# Replacements in a minibinder against KorSA

An arginine within a run of four, on an exposed β-strand, was the most distinctive residue of the modelled site on KorSA, a GntR-family transcriptional regulator from Actinomycetes.

Target sequence: MDVPAVPHRGRHQADHVHRRPTNPPPDLSRLVCRSSTTTPPRLGGVRRVLVRRRRYLLDGRPVEFAASYLPLDIARGTQIAEPNPGPGGIYARLEELGHRLDHFEEEIRARMPSPDEVRTLRLASGVPVIHLIRTAFDTEGQAVEVCDTVMAADAYVLAYQLPAM

Starting 90-residue minibinder: DEEYAMFFGELPYETEDGNEYELPVPDVFDLGKDEEVYILDLEPDPDDPDIVNATLKNDDNITRFTVLLGEDGDAELESFDFSLLEEDDE

Backbone model:
């Protein structure tokens, strides 16, 4: 994943918007979390997921909320389960644990915010949110992380460099 | 002193039967923190296969919620309850 070192910034103040140069949004209906069974589906399975929740502010305004979901079996007892996941973030930790990343799949939707989102992101009337769901896949085809992100649409530009292939 | 926000996440979820849903996840978090880590437990209801009982929990708080699995991949939040953890009381 070639991700520019540009953090999410509100209000398009410098075109320094986080981009994800991965494939177009695919069907994101599959997450490794379905493998509360590492076996074929069975009744009564219990599913446990580690959730990393983050927020970003610009000038004191929350402009983004994100939740990363990772199978607990992968994340428990590792630095992924700590507030600071270390250099390179959770993807670097996943690589160190043997989950070599192969690609990302993203789904991007523009929608009107819920009342709670209006309040917490302090959205002006008529401002939509950008809802982005990104799934990280390892080389075995396993989804190892889903990141569910909601951004104030008036604060972000999503920009991509994609191989012409 | 503490300020909380609620955000509804969407988690792609597959039942043991292979049916796929976009599971609503009520995410109540402390605005005084930049990053938090939670455990999400998803448990099919023993008496109703269309219900998933869930908890989203860290050291400080817990959100308990119930999702109704519907037709064509629909999943709807039935209820949720947010509380601060000072002792086990469930």
């Amino acid at each position: 994943m070639d991700v520019p070192a540009v953090p999410h910034r509100g209000r398009h103040q410098a075109d320094h918007v986080h981009r994800r140069p991965t494939n177009p949004p695919p069907d994101l209906s599959r997450l490794v979390c379905r493998s509360s069974t590492t076996t074929p589906p069975r009744l009564g399975g219990v599913r446990r997921v580690l959730v990393r929740r983050r927020r970003y502010l610009l000038d004191g305004r929350p402009v983004e909320f994100a939740a990363s979901y990772l199978p607990l079996d992968i994340a428990r007892g590792t630095q992924i389960a700590e507030p600071n996941p270390g250099p390179g973030g959770i993807y670097a930790r996943l690589e160190e644990l043997g989950h070599r990343l192969d690609h990302f799949e993203e789904e991007i939707r523009a929608r009107m915010p819920s009342p709670d989102e209006v309040r917490t992101l302090r959205l002006a009337s008529g401002v939509p949110v950008i809802h982005l769901i990104r799934t990280a896949f390892d080389t075995e085809g396993q989804a190892v992380e889903v990141c569910d992100t909601v951004m104030a649409a008036d604060a972000y530009v999503l920009a991509y460099q994609l191989p012409a292939m | 002193d503490e300020e909380y926000a609620m955000f509804f996440g969407e988690l792609p979820y597959e039942t043991e039967d292979g049916n796929e849903y976009e599971l609503p996840v009520p995410d109540v978090f402390d605005l005084g923190k930049d990053e938090e880590v939670y455990i999400l437990d998803l448990e099919p209801d023993p008496d109703d296969p269309d219900i998933v009982n869930a908890t989203l929990k860290n050291d400080d708080n817990i959100t308990r919620f119930t999702v109704l699995l519907g037709e064509d991949g629909d999943a709807e939040l039935e209820s949720f309850d947010f509380s601060l953890l000072e002792e086990d009381d469930e």

All structures and binding outcomes here were predicted by computation, and none was measured.

In the starting model, the binder's third strand and the preceding loop paired backbone to backbone with target residues Arg47 to Arg55, including that arginine, Arg53. The binder's first strand lay against target Phe65, Tyr69 and His131. Each variant carried replacements in the binder and was compared with the baseline, the best design up to that point.

## 1. Phe7Gln

Phe7Gln was predicted to be tolerated, and the baseline stayed as it was. On the first strand, phenylalanine had rested against target Phe65 and Glu117, whereas glutamine reached only Phe65. The aromatic ring therefore seemed dispensable.

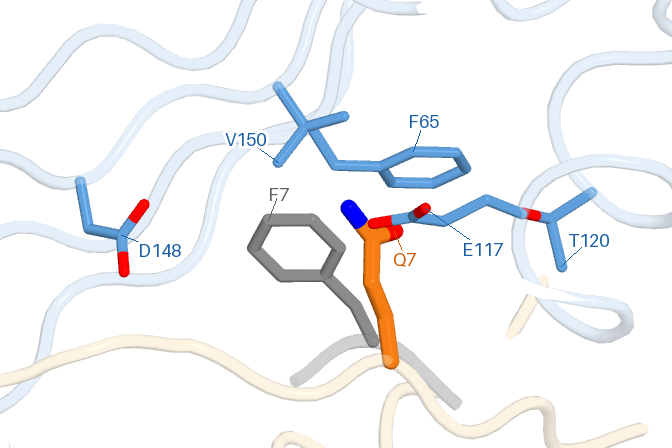
Phe7Gln, with the old side chain gray, the new one orange, and target residues including Phe65 and Glu117 blue. The close-ups each come from a single predicted structure, whose polar contacts are dashed; the description keeps to bonds found in a majority of the models.

## 2. Leu31Lys

Leu31Lys left computed binding about level and was not adopted. This loop residue lost its packing against target Arg55 but kept its backbone hydrogen bond to it, suggesting that the leucine side chain contributed little.

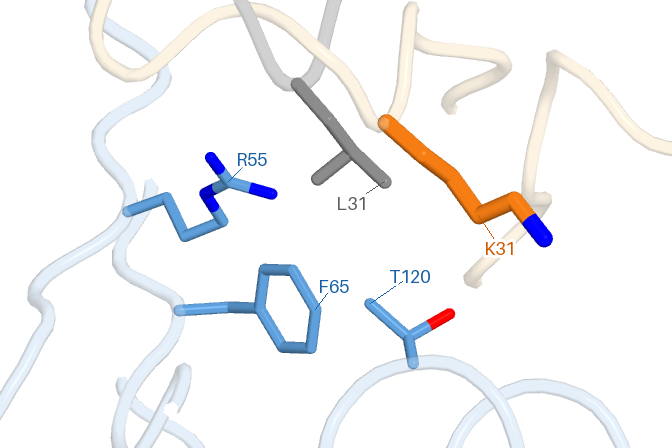
Leu31Lys with target Arg55, Phe65 and Thr120.

## 3. Gly18Leu

Gly18Leu was predicted to be severely damaging and was discarded. The second-strand glycine had no persistent target contact, yet the variant could not be placed reliably on the target. Contacts did not explain this; the binder's fold may have needed glycine's small size or backbone freedom.

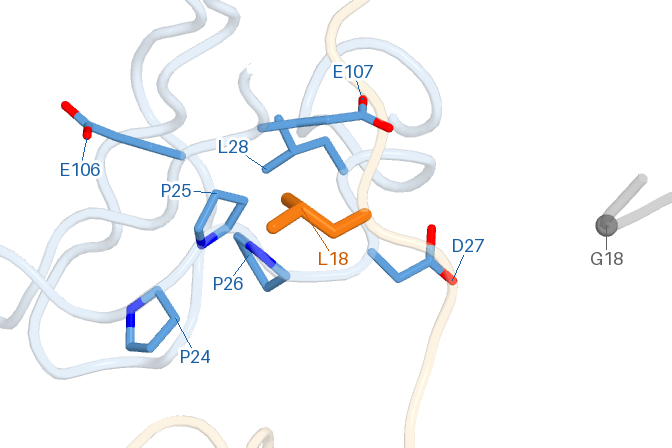
Gly18Leu overlaid on the baseline pose, with target Pro24 to Leu28, Glu106 and Glu107.

## 4. Ile39Leu

With Ile39Leu, computed binding went down sharply, so isoleucine stayed. It had packed from the third strand against target Leu50 and Leu72, while the leucine variant gave no dependable complex. Both side chains are hydrophobic and equal in size, so isoleucine's shape and its β-branched preference for strands probably mattered.

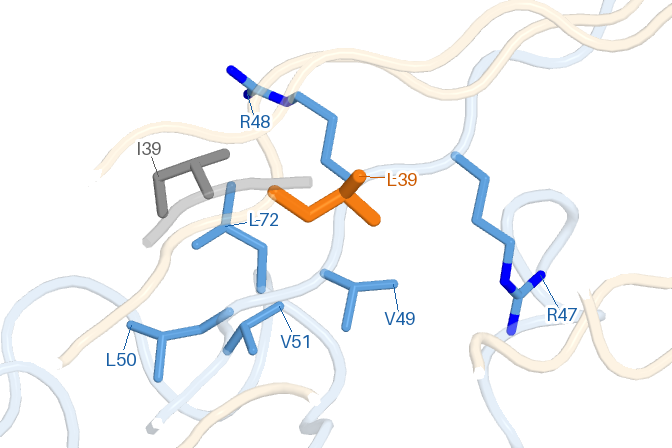
Ile39Leu overlaid on the baseline pose, with target Arg47 to Val51 and Leu72.

## 5. Ser83Glu

Ser83Glu was predicted to be advantageous and entered the baseline. Neither residue at this sixth-strand position touched the target consistently. Elsewhere, binder Leu11 gained packing against target Val146, binder Pro12 met target Ile133, and binder Glu20 formed a salt bridge with target Arg42. The effect appeared indirect, perhaps because extra negative charge suited an arginine-rich target.

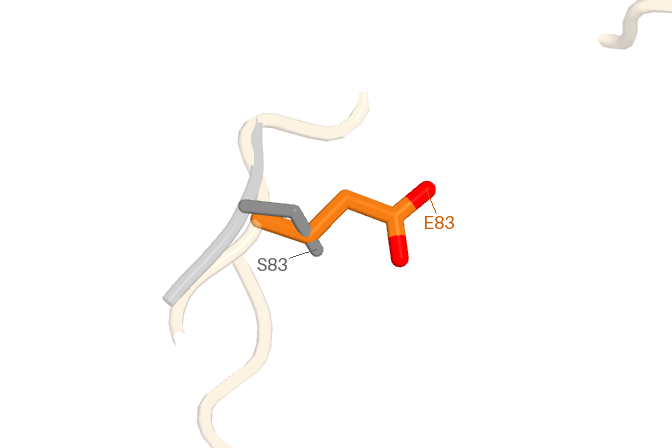
Ser83Glu, with no target residue near enough to be drawn.

## 6. Phe7Gln and Glu10Arg

Together, Phe7Gln and Glu10Arg were predicted to diminish binding, and neither was kept. Binder Gln7 held on to target Phe65 but lost Glu117 and Thr120. On the same strand, Arg10 kept a backbone hydrogen bond to target Asp148 but gave up glutamate's salt bridge with target Arg109 and its packing against His131 and Ile133. Binder Leu11, Pro12 and Glu14 also lost contacts. Since Phe7Gln alone had been tolerated earlier, the charge reversal was the likelier cause in this setting.

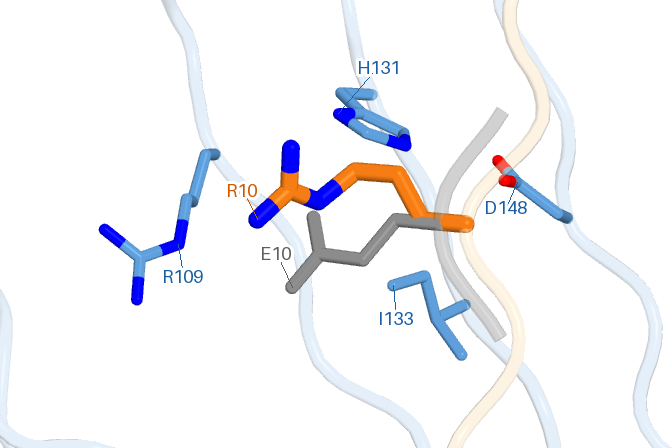
Glu10Arg with target Arg109, His131, Ile133 and Asp148.

## 7. Glu35Val

Glu35Val was computed to be highly unfavorable and was dropped. At the start of the third strand, glutamate had formed a salt bridge with target Arg52 and leaned on Arg54. With valine, no trustworthy binding arrangement emerged. A short, uncharged side chain presumably could not complement this cluster of positive charges.

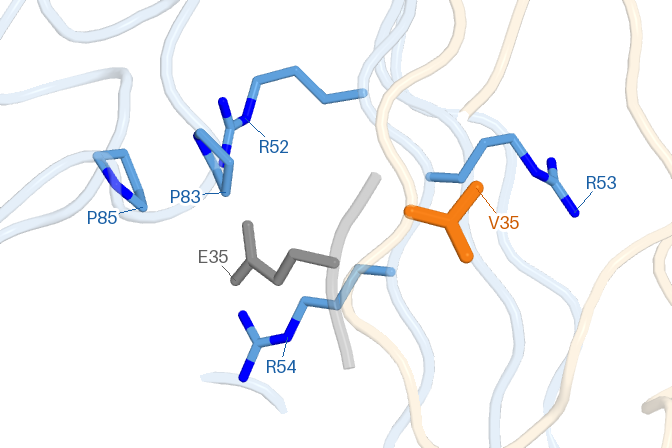
Glu35Val overlaid on the baseline pose, with target Arg52, Arg53 and Arg54.

## 8. Glu10Arg and Lys33Glu

The combination of Glu10Arg and Lys33Glu was predicted to destabilize the complex, leaving the baseline unchanged. Binder Arg10 again kept its backbone bond to target Asp148 while losing Arg109, His131 and Ile133, and binder Leu11 and Pro12 again lost packing. In the binder's loop, Glu33 preserved lysine's backbone hydrogen bond to target Arg55. The repeated losses suggested a loosened first strand, although neither replacement was tested alone.

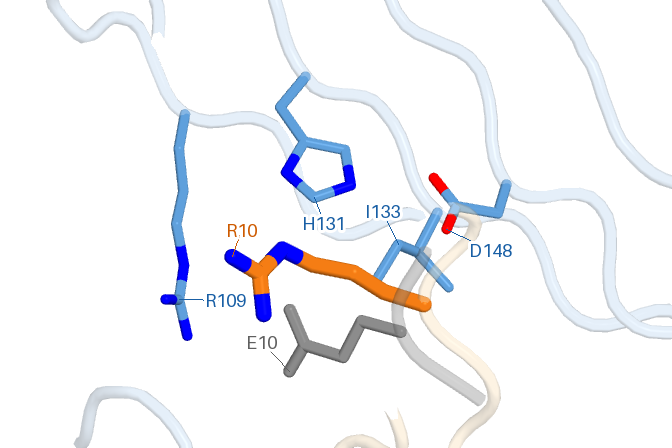
Glu10Arg beside target Arg109, His131, Ile133 and Asp148.

## 9. Glu10Arg and Leu11Phe

Glu10Arg paired with Leu11Phe was predicted to boost binding, and both were carried forward. The binder shifted on the target. Where its Leu11 had touched target Tyr69 and Val146, Phe11 nestled against Leu43, Val49 and Tyr69. Binder Arg10 lost the salt bridge with target Arg109, kept the backbone bond to Asp148, and packed against Cys33 and His131, although it lay near the like charge of target Arg111.

The larger aromatic side chain may have filled the hydrophobic patch better, in a pose that accommodated arginine. Leu11Phe was never tested alone, however, so the gain belonged to the pair.

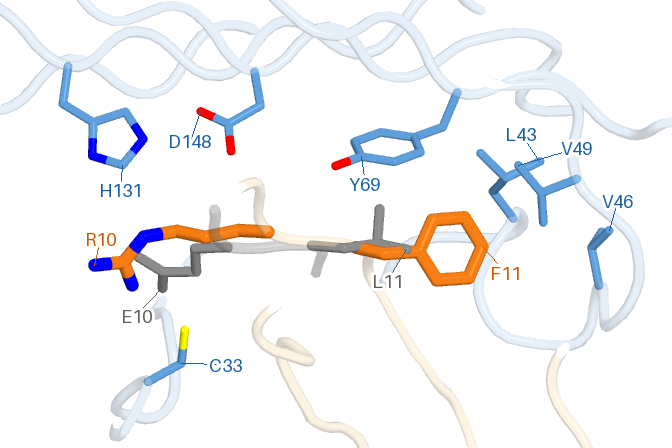
Glu10Arg and Leu11Phe, the old binder overlaid on the new pose, with target Cys33, Leu43, Val49, Tyr69 and His131.

## 10. Pro12Glu and Glu76Arg

After Pro12Glu and Glu76Arg, computed binding went down steeply, and both were rejected. First-strand Pro12 had touched target Pro41 and Val146, whereas glutamate formed a salt bridge with target Arg42. On the sixth strand, Arg76 lost glutamate's contact with target Val32. The binder moved, and its Arg10 lost the backbone bond to target Asp148. The new salt bridge apparently did not offset these losses, and either replacement could have been responsible.

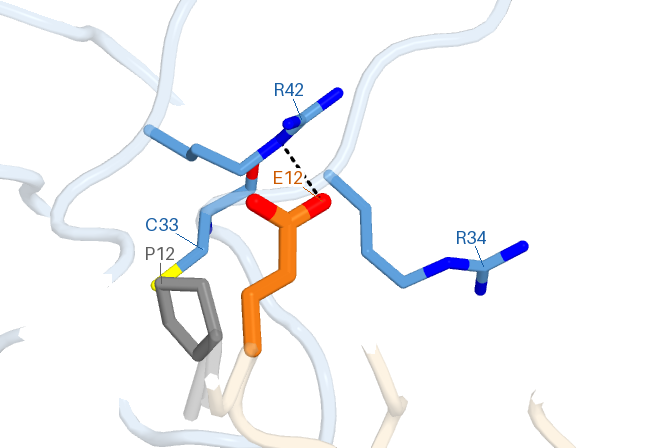
Pro12Glu, the old binder overlaid on the new pose, with target Cys33, Arg34 and Arg42.

## 11. Phe29His

Phe29His was computed to be unfavorable, so phenylalanine remained. Both rings packed from the second strand against target Arg53 and Phe65, and histidine added a hydrogen bond to Arg53. Binder Leu40, however, lost contact with target Val51. The larger, more hydrophobic ring was probably worth more here than the added polar bond.

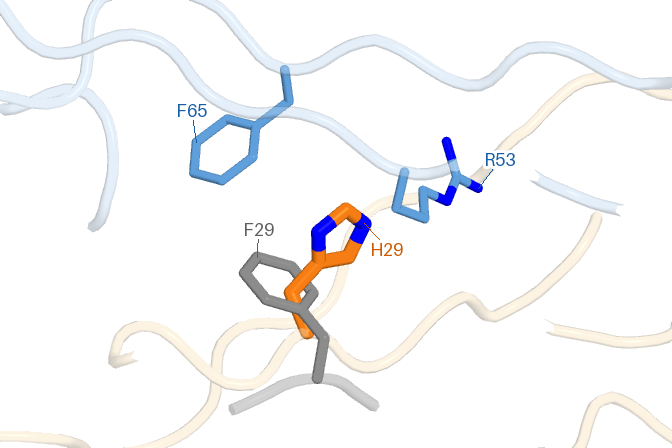
Phe29His with target Arg53 and Phe65.

## 12. Val25Leu and Leu84Glu

Val25Leu with Leu84Glu was predicted to destabilize the complex greatly and was set aside. Second-strand Val25 had only grazed target Tyr69, and leucine made fuller contact, but the pose changed and binder Leu40 came away from target Val51 and Tyr69. Sixth-strand position 84 had no lasting target contact before or after. Crowding at position 25 and a charge disturbing the binder's fold at 84 were both plausible causes.

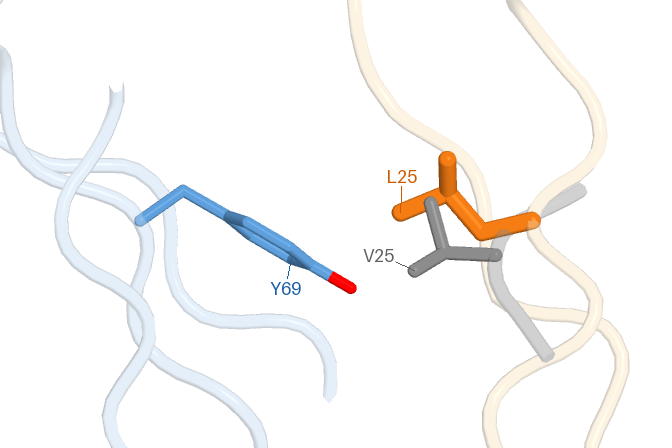
Val25Leu with target Tyr69.

## 13. Arg10Gln and Leu40Glu

Arg10Gln and Leu40Glu were jointly predicted to be very damaging, and the baseline stood. No convincing complex was modelled. Previously, binder Arg10 had contacted target Cys33, His131 and Asp148, while third-strand Leu40 had paired its backbone with target Val49 and packed against Val49, Val51 and Tyr69. Burying a carboxylate in that hydrophobic patch would probably be costly, though its effect was not separated from that of Arg10Gln.

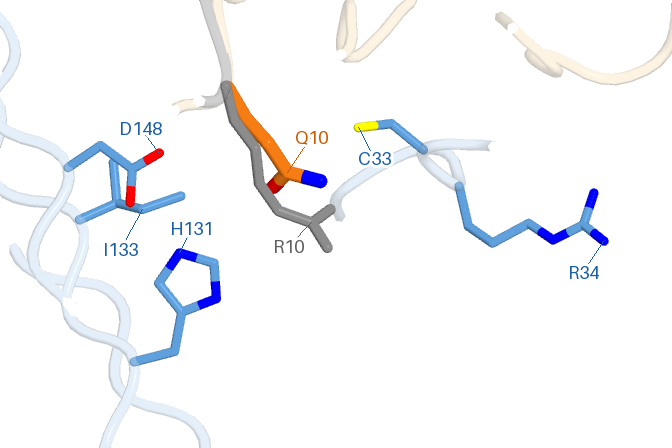
Arg10Gln overlaid on the baseline pose, with target Cys33, His131 and Asp148.

## 14. Asp41Trp and Leu84Gln

The variant carrying Asp41Trp and Leu84Gln was predicted to diminish binding drastically and was not retained. It found no well-defined position on the target. In the baseline, third-strand Asp41 had merely brushed target Arg47 and Arg48, and binder Leu84 made no stable target contact, so direct contacts explained little. Tryptophan may have fitted poorly beside those arginines, or the binder's fold may have relied on Leu84.

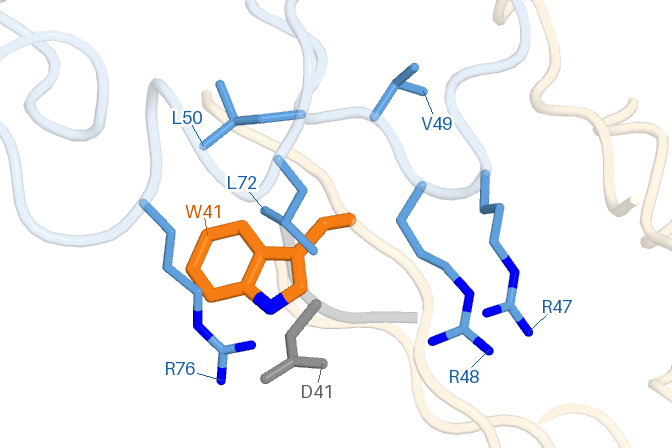
Asp41Trp with target Arg47 to Leu50, Leu72 and Arg76.

## 15. Asp27Ile

With Asp27Ile, computed binding went up, and this variant became the baseline. The second-strand residue gave up a salt bridge with target Arg53 but still packed against it. Backbone hydrogen bonds appeared from binder Arg10 to target Tyr69 and from binder Asp34 to target Arg53, while binder Ala5 and Leu40 lost packing against target Thr120 and Tyr69, respectively. Isoleucine may have steadied the strand while suiting the hydrocarbon stem of the arginine.

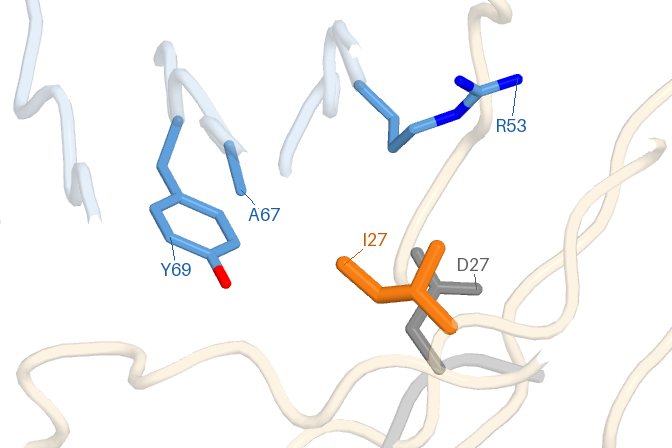
Asp27Ile with target Arg53, Ala67 and Tyr69.

## 16. Leu56Tyr

Leu56Tyr was computed to be strongly unfavorable, and leucine was kept. Either residue reached target Val51 from the fourth strand, but with tyrosine the binder was displaced. Its Phe7 and Phe8 left target Val150 and Asp116, and its Arg10 lost the backbone bond to target Tyr69. The bulkier ring probably did not fit the space beside target Val51.

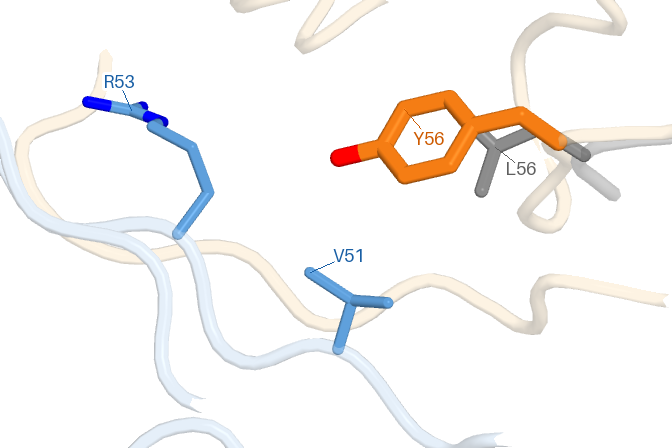
Leu56Tyr with target Val51 and Arg53.

## 17. Phe11Trp and Glu14Lys

Phe11Trp plus Glu14Lys was predicted to destabilize the complex severely, and neither was adopted. Tryptophan retained phenylalanine's contacts with target Leu43, Val49 and Tyr69 and added Val46. Further along the first strand, Lys14 still touched target Gly44 but lost the backbone hydrogen bonds to Gly44 and Arg47. Binder Phe8 and Arg10 also lost contacts. An oversized ring, a positive charge near target Arg47, or both may have unsettled the strand.

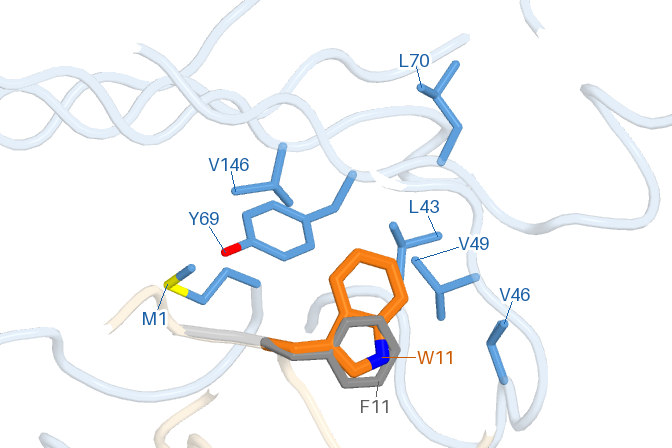
Phe11Trp, the old binder overlaid on the new pose, with target Leu43, Val46, Val49 and Tyr69.

## The resulting design and the target's preferences

Variant 15 was the best design overall. It carried Glu10Arg, Leu11Phe, Asp27Ile and Ser83Glu, had a confidently modelled interface, and was predicted to bind far better than the starting design.

Final sequence: DEEYAMFFGRFPYETEDGNEYELPVPIVFDLGKDEEVYILDLEPDPDDPDIVNATLKNDDNITRFTVLLGEDGDAELESFDFELLEEDDE

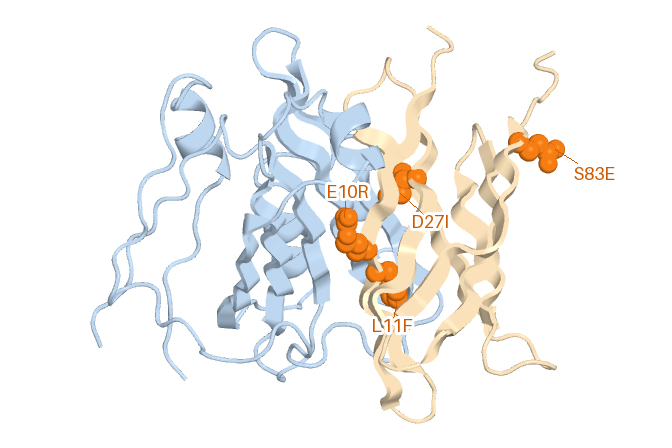
The whole final complex, with the target pale blue, the binder pale orange, and side chains differing from the start as orange spheres.

The predictions favored a binder whose residues 34 to 42 paired along the target's Arg47 to Arg55. In that stretch, they favored acidic Glu35 beside target Arg52 and Arg54, β-branched Ile39 against target Leu72, and probably hydrophobic Leu40 over target Val49 and Val51. Alongside it, they favored closely fitting nonpolar side chains: Ile27 and Phe29 on target Arg53, Leu56 on target Val51, and Phe11, introduced with Arg10, against target Leu43, Val49 and Tyr69. Outside the direct contacts, they preferred glycine at binder position 18 and glutamate at 83, while positions 7 and 31 accepted polar replacements.

The predictions argued against removing the acid at binder position 35, changing the branching at 39, adding polarity at 29 or adding bulk at 56. Paired replacements also cast doubt on a charge at 40, tryptophan at 11 or 41, and polar residues at 84. Despite the target's many arginines, an extra salt bridge or hydrogen bond did not guarantee better computed binding, and at target Arg53 the models preferred hydrophobic packing from the binder's second strand.